# Designing a minibinder against an Enterococcus immunoglobulin-like domain-containing protein

The target is an immunoglobulin-like domain-containing protein from Enterococcus.

Target sequence: MLEAYGAVLPNEYTIGESYITGKYIGGVAKARIAINGTPQALGGTFDSGLFKYYVGANKIKIDDQVTMTAYDINNRVLESNKSIVVRNNKVGEIDG

Starting binder sequence: NNNGMSPEDRREFLAQAREIIELYLRAADELAAAGADPELVREFRSLAEETLKAVETDSMSEEEYIALDLRLFALYNKIVAKLAQ

Here is the predicted structure of the unmutated complex.
């Protein structure tokens, strides 16, 4: 009887990876990222508390602002604009 | 259109797109059964079917798909909002 609820807990994204991964709770079934405010494709595979979202290896750059919005199966927003930490693999870089 | 997309990235993109569009086609049937505005449901189903065909034939760019994806998303939400009135 509860209304939809859920959240995503994304791992830090390393430049060059094809997927954003992480954990989720609740009824998350789909997600969309935005890169500097520009929305990307709706997607994501959500299973047993773990998710991966295809982004492609060449989409995100180190200085990009990346957020994820999580939805249930009916497009209800469960969490909006969750920040994703973007990092480079280079030695000595400090994650924000 | 598909610049910079490896064959594996292309396959993953299309698989993700197909799953979403198939969910929308099932949702169109559910909205119709729930009494949603039939003109809007017809528009939504038609757009989803067109998009699915393009995904299955690998005939659109990622940018073109995102535009259709956003239209489908907005139209779904419009239908649900109107049904709730």
């Amino acid at each position: 009887m509860l209304e939809a609820y859920g959240a995503v807990l994304p791992n830090e994204y390393t430049i060059g990876e094809s997927y954003i991964t992480g954990k989720y709770i609740g009824g998350v079934a789909k997600a969309r990222i935005a890169i500097n405010g520009t929305p990307q494709a709706l997607g994501g595979t959500f299973d047993s508390g773990l998710f991966k979202y295809y982004v492609g290896a060449n989409k995100i750059k180190i200085d990009d602002q990346v957020t994820m919005t999580a939805y249930d199966i009916n497009n209800r927003v469960l969490e909006s604009n969750k920040s994703i930490v973007v990092r480079n693999n280079k030695v000595g870089e400090i994650d924000g | 259109n598909n610049n910079g997309m490896s064959p594996e990235d292309r396959r993953e993109f299309l698989a993700q797109a197909r799953e979403i569009i198939e969910l929308y086609l099932r949702a169109a049937d559910e909205l119709a059964a729930a009494g949603a505005d039939p003109e809007l449901v017809r528009e939504f189903r038609s757009l989803a079917e067109e998009t699915l065909k393009a995904v299955e034939t690998d005939s659109m760019s990622e940018e073109e798909y995102i535009a259709l994806d956003l239209r489908l998303f907005a139209l779904y939400n419009k239908i649900v909002a109107k049904l709730a009135q």

Every structure and binding outcome here is a computed prediction, and none has been measured.

1. Does the binder mutation Y65F improve predicted affinity? No, it drops sharply. Y65, on helix 3, rests against the target's A41. Phenylalanine keeps the ring and removes only the hydroxyl, yet the variant cannot be placed on the target with confidence. The original contact does not explain so large a loss. The starting design remains the incumbent.

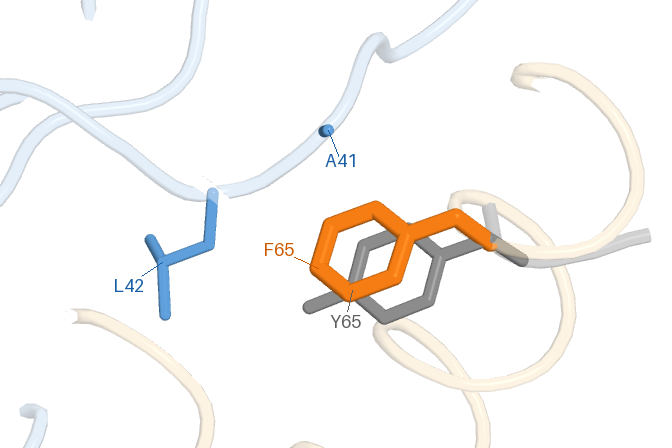
Y65F beside target A41 and L42, with the old side chain in gray, the new one in orange and the target's residues in blue. These views use one predicted model apiece and draw its polar contacts as dashes; only those that persist from model to model count as bonds in the text.

2. Would F73G be expected to bind less well than the incumbent? Yes, less well. The F73 ring on helix 3 lies against target L42, Y71 and N75, whereas glycine only grazes N75. Helix 1 picks up contacts with target Y54, T45 and L42, but these apparently cannot replace the surface a large aromatic side chain buries.

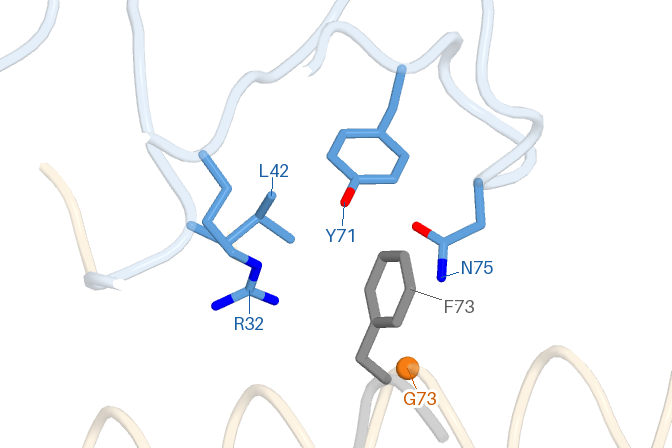
F73G among target R32, L42, Y71 and N75.

3. Where does D9N+I20V land relative to the incumbent in predicted binding? Below it. Both positions are on helix 1. N9 keeps the backbone hydrogen bond to target Y54 but loses the packing that D9 has there. I20 spans target K30, L42 and G43, while the shorter valine reaches only L42. Either mutation could be responsible.

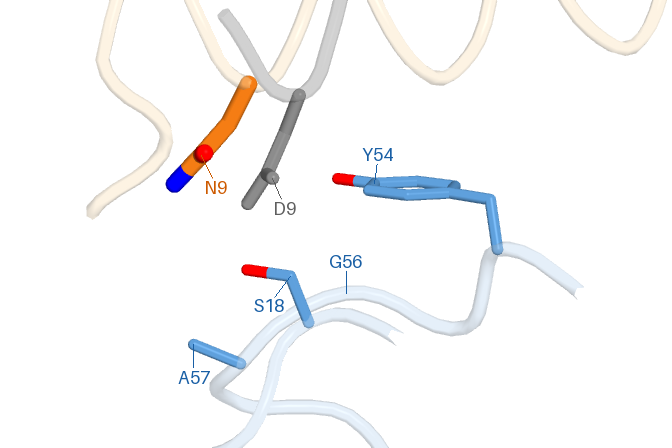
D9N near target S18, Y54, G56 and A57.

4. Does I66T loosen the binder's modelled hold on the target? Yes, the hold is reduced. I66, on helix 3, sits against target Q40 and A41, and threonine keeps only Q40. Both side chains branch near the backbone, but threonine is smaller and more polar, so it probably covers this target loop less effectively.

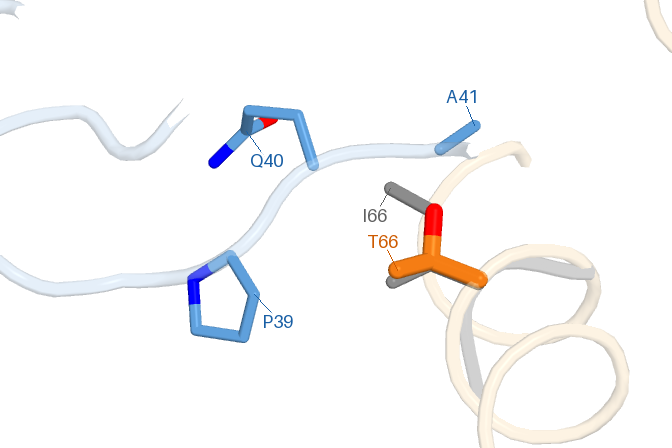
I66T next to target P39, Q40 and A41.

5. True or false: are D9N+Y65F and the incumbent predicted to bind about equally? False; the variant fares far worse. In the incumbent, D9 meets target Y54 and Y65 meets target A41. The variant has no reliable bound arrangement from which to read new contacts. This echoes Y65F alone, so the round says little about D9N.

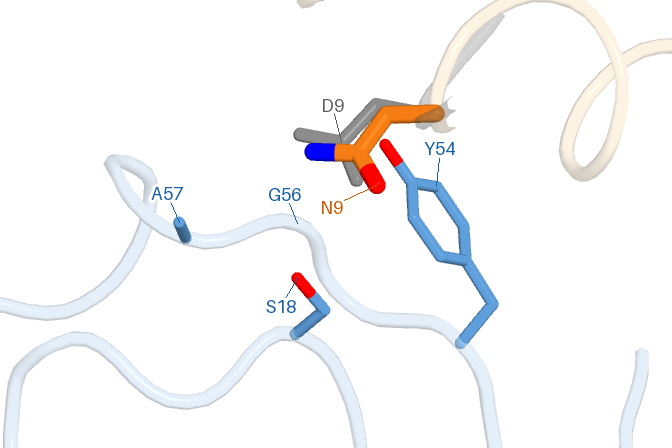
D9N near target S18, Y54, G56 and A57, with the variant laid onto the earlier design's pose.

6. Does Q16N+L23Y improve predicted affinity? Yes, it improves, and this pair of helix 1 mutations is carried forward. L23 touches only target I73, while tyrosine also reaches K30 and N75, hydrogen bonding to N75 and the I73 backbone. The shorter N16 gives up glutamine's contact with target G43 and its bond to the G44 backbone, and just brushes Y54. Binder Y24 and Y76 lose their hydrogen bonds to target N75 and N74, respectively. Tyrosine's wider reach is a plausible source of the gain, but neither mutation is tested alone.

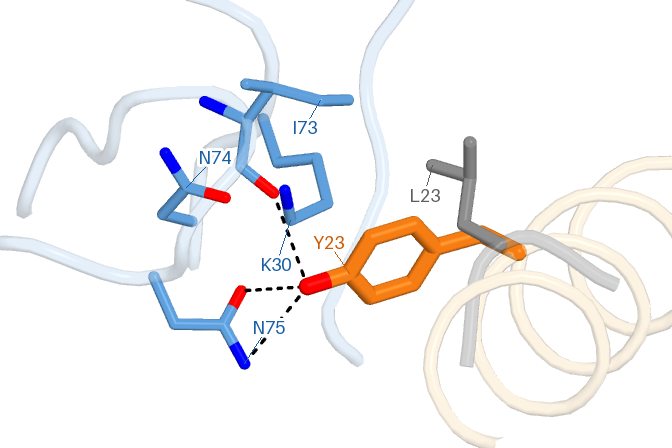
L23Y with target K30, I73, N74 and N75.

7. Would E12G be expected to bind less well than the incumbent? No, about as well, and it is not adopted. E12, on helix 1, hydrogen bonds to target Y19 and leans on Y54; glycine retains only a faint touch of Y54. Meanwhile, binder D9 gains contact with target G56 and hydrogen bonds to N58 and the A57 backbone, which may offset the loss.

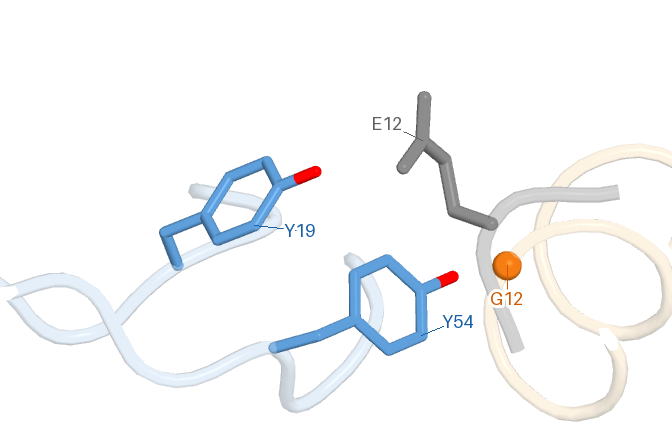
E12G beside target Y19 and Y54.

8. Where does E19R land against the incumbent in computed binding? On par, so the incumbent stays. The binder's E19, on helix 1, has no stable partner on the target, and arginine merely skims target G44 and T45. Elsewhere, binder N16 and Y24 gain hydrogen bonds, while I20 loses target K30 and Y23 loses its bond to target N75. The charge reversal is probably tolerated because it lies at the interface's edge.

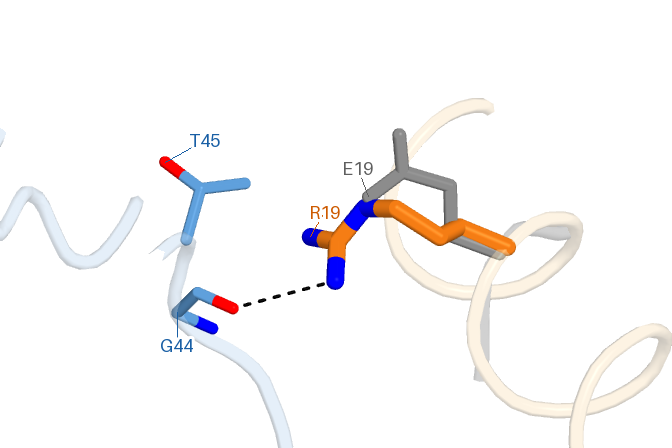
E19R near target G44 and T45.

9. Does I20L+Y23V reduce the binder's predicted hold? Yes, the hold weakens. On helix 1, L20 keeps target K30 and L42 but loses G43. V23 hardly reaches target I73, giving up tyrosine's hydrogen bonds and its contacts with K30 and N75. Binder Y76 regains its bond to target N74. The structural loss looks larger at position 23, although the two effects cannot be separated.

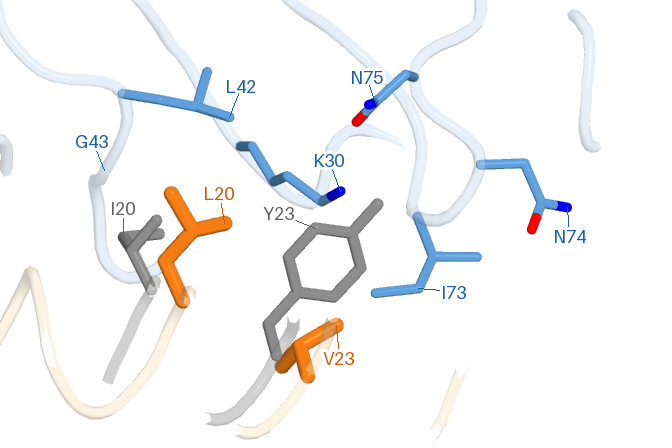
I20L+Y23V with target K30, L42, G43, I73, N74 and N75.

10. True or false: is D9N alone predicted to bind about as well as the incumbent? False; it is far worse. This helix 1 position keeps its backbone hydrogen bond to target Y54, and asparagine even adds a bond to the same residue, so the contacts do not explain the drop. Aspartate and asparagine are close in size, which suggests that the negative charge may matter.

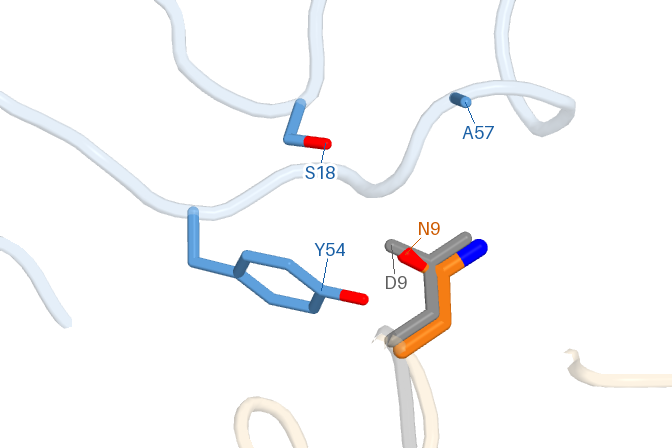
D9N near target S18, Y54 and A57.

11. Does Y76R improve computed affinity? Yes, it rises, and the variant becomes the incumbent. Y76, on helix 3, lies against target N74 and N75. Arginine stays against N75 and hydrogen bonds to it and to the I73 backbone; a long, flexible hydrogen bond donor seems well suited to this polar loop. Binder N77 also gains a bond to target N75, and Y24 settles against target L42, although Y23 loses its I73 packing and its N75 bond.

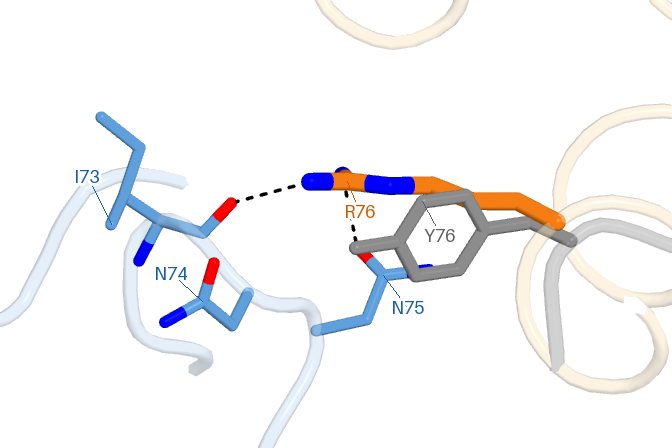
Y76R beside target I73, N74 and N75.

12. Would E12N be expected to bind less well than the incumbent? Yes, less well. Asparagine on helix 1 still touches target Y54 but lacks glutamate's hydrogen bond to target Y19. That loss may contribute, yet glycine also loses the bond in round 7 without a penalty. The difference could lie in D9's compensating contacts there, or in the changed incumbent.

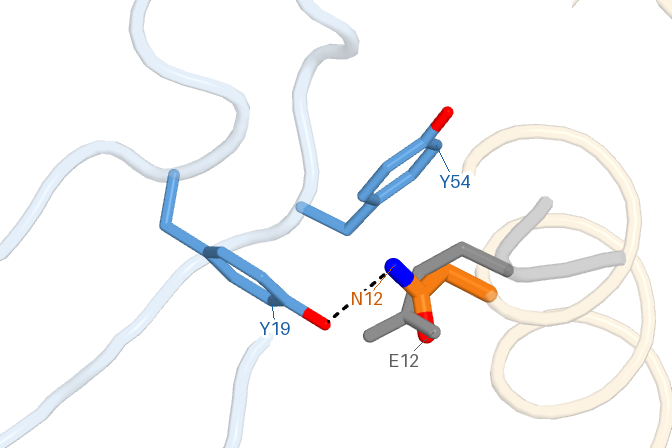
E12N beside target Y19 and Y54.

13. Where does I20M+R76H land relative to the incumbent in modelled binding? Below it. Methionine on helix 1 keeps target K30 and L42 but, like valine and leucine, misses G43. Histidine on helix 3 preserves the hydrogen bond to target N75 but loses arginine's packing there and its bond to the I73 backbone, perhaps for lack of reach. Binder Y24 also leaves target L42. The cost could come from either mutation.

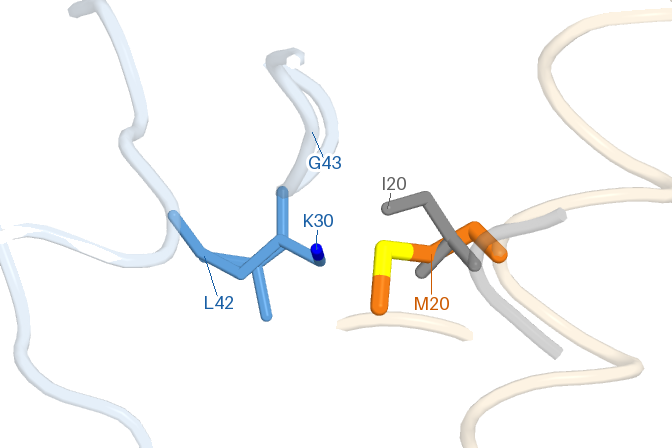
I20M with target K30, L42 and G43.

14. Does F13K+N77K loosen the predicted hold? Yes, greatly. On helix 1, K13 still contacts target Y54, but a flexible, charged chain replaces an aromatic ring. On helix 3, K77 loses the hydrogen bond to target N75 and finds no lasting partner. Binder Y23 recovers its packing with target I73 and its bond to N75, to no avail. Poorer packing, the lost bond and the added positive charge are all possible causes.

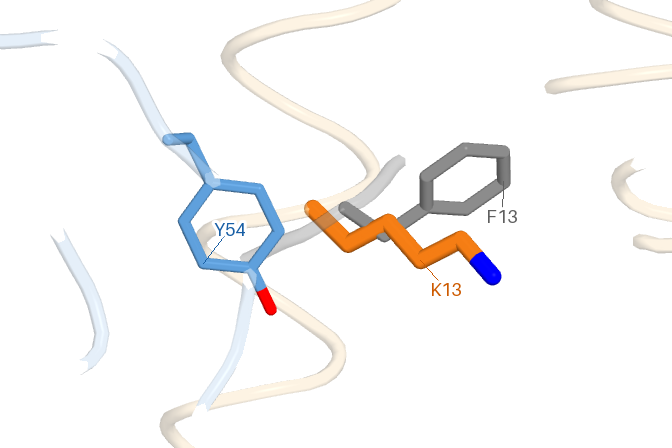
F13K next to target Y54.

15. True or false: are Y23E and the incumbent predicted to bind about equally? True, and tyrosine is retained. Y23, on helix 1, rests on target K30 and bonds to the I73 backbone. Glutamate instead forms a salt bridge with K30 and lies against I73. Binder N16 and Y24 trade packing for hydrogen bonds, D9 gains packing with target Y54, and R76 loses its bond to target N75. These exchanges appear to balance out.

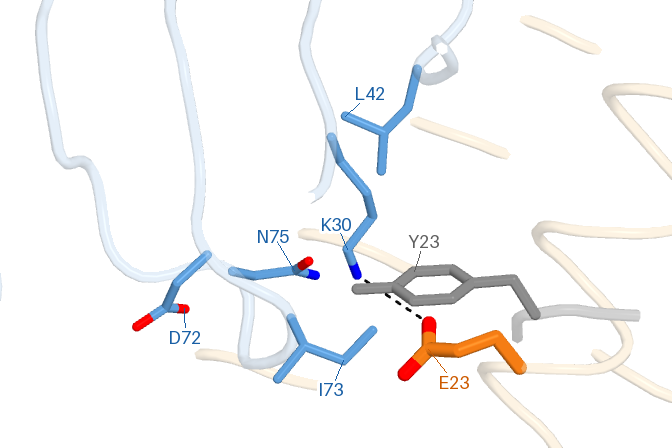
Y23E among target K30, L42, D72, I73 and N75.

16. Does V80I improve predicted affinity? Yes, it improves, and the mutation is kept. V80, on helix 3, makes no consistent contact with the target, while the slightly longer isoleucine just reaches target N74 and N75. Binder Y23 regains its packing with target I73, and D69 now rests against target A41. With so light a direct touch, the benefit may come from how the rest of the interface settles.

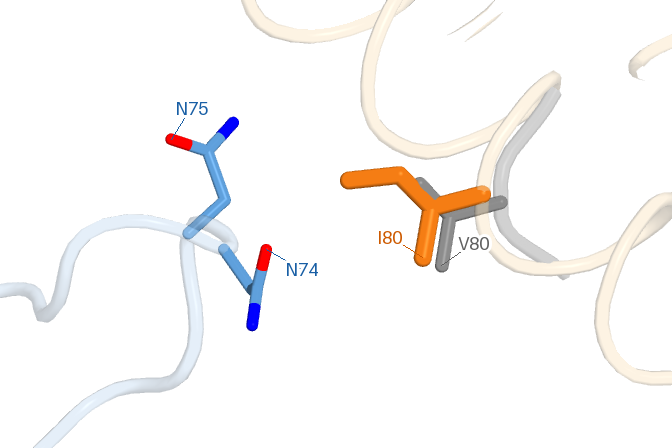
V80I near target N74 and N75.

17. Would E12N+Y24F be expected to bind less well than the incumbent? Yes, less well. On helix 1, N12 again keeps target Y54 and loses the bond to target Y19, while F24 touches target L42 just as tyrosine does. Among other shifts, binder N16 leaves target Y19 and Y54 for the L42 backbone, and D69 loses target A41. The result matches E12N alone, leaving the effect of Y24F unresolved.

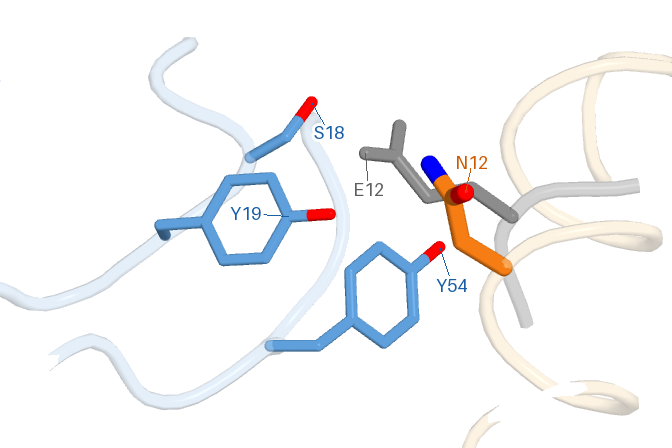
E12N with target S18, Y19 and Y54.

The best design is the one from round 16, carrying Q16N+L23Y+Y76R+V80I. It is predicted to bind far better than the starting design, and its interface is modelled with confidence.

Final binder sequence: NNNGMSPEDRREFLANAREIIEYYLRAADELAAAGADPELVREFRSLAEETLKAVETDSMSEEEYIALDLRLFALRNKIIAKLAQ

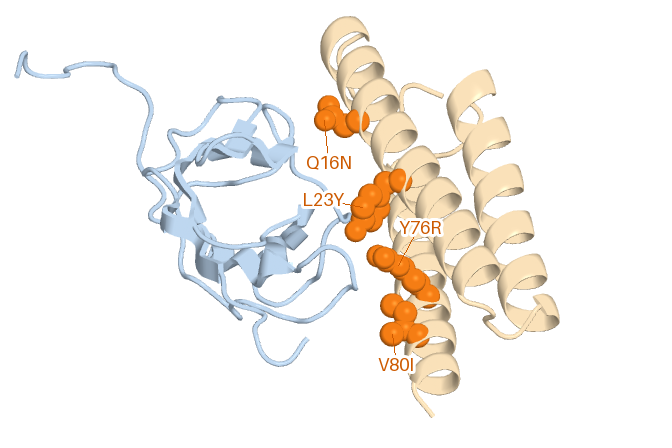
The final complex, with the target in pale blue, the binder in pale orange and the side chains that differ from the start as orange spheres.

So what does this target want from a binder? Around its I73 to N75 loop, the predictions favor side chains with reach: arginine at binder position 76 for hydrogen bonding, supported by N77, and isoleucine over valine at 80. At binder position 23, tyrosine and glutamate do about equally well, each engaging target K30 and I73.

Around the target's P39 to G43 loop, the predictions favor keeping the binder's bulky F73, I66 and Y65, including that tyrosine's hydroxyl. Binder L70 adds packing, while D69 and E62 form salt bridges with target R32 and K59, though none of these three is tested. Isoleucine is the safest choice at binder position 20, where it alone among the residues tried reaches target G43, but its replacements all come paired with other mutations.

Near target Y19 and Y54, the predictions favor aspartate at binder position 9, glutamate over asparagine at 12 (glycine is tolerated in an earlier design), and probably an aromatic ring at 13. They argue against asparagine at 9, the lysine pair at 13 and 77, and shrinking the hydrophobic side chains at 66 and 73. Even mutations that look conservative deserve caution, since D9N and Y65F each bring a large predicted loss.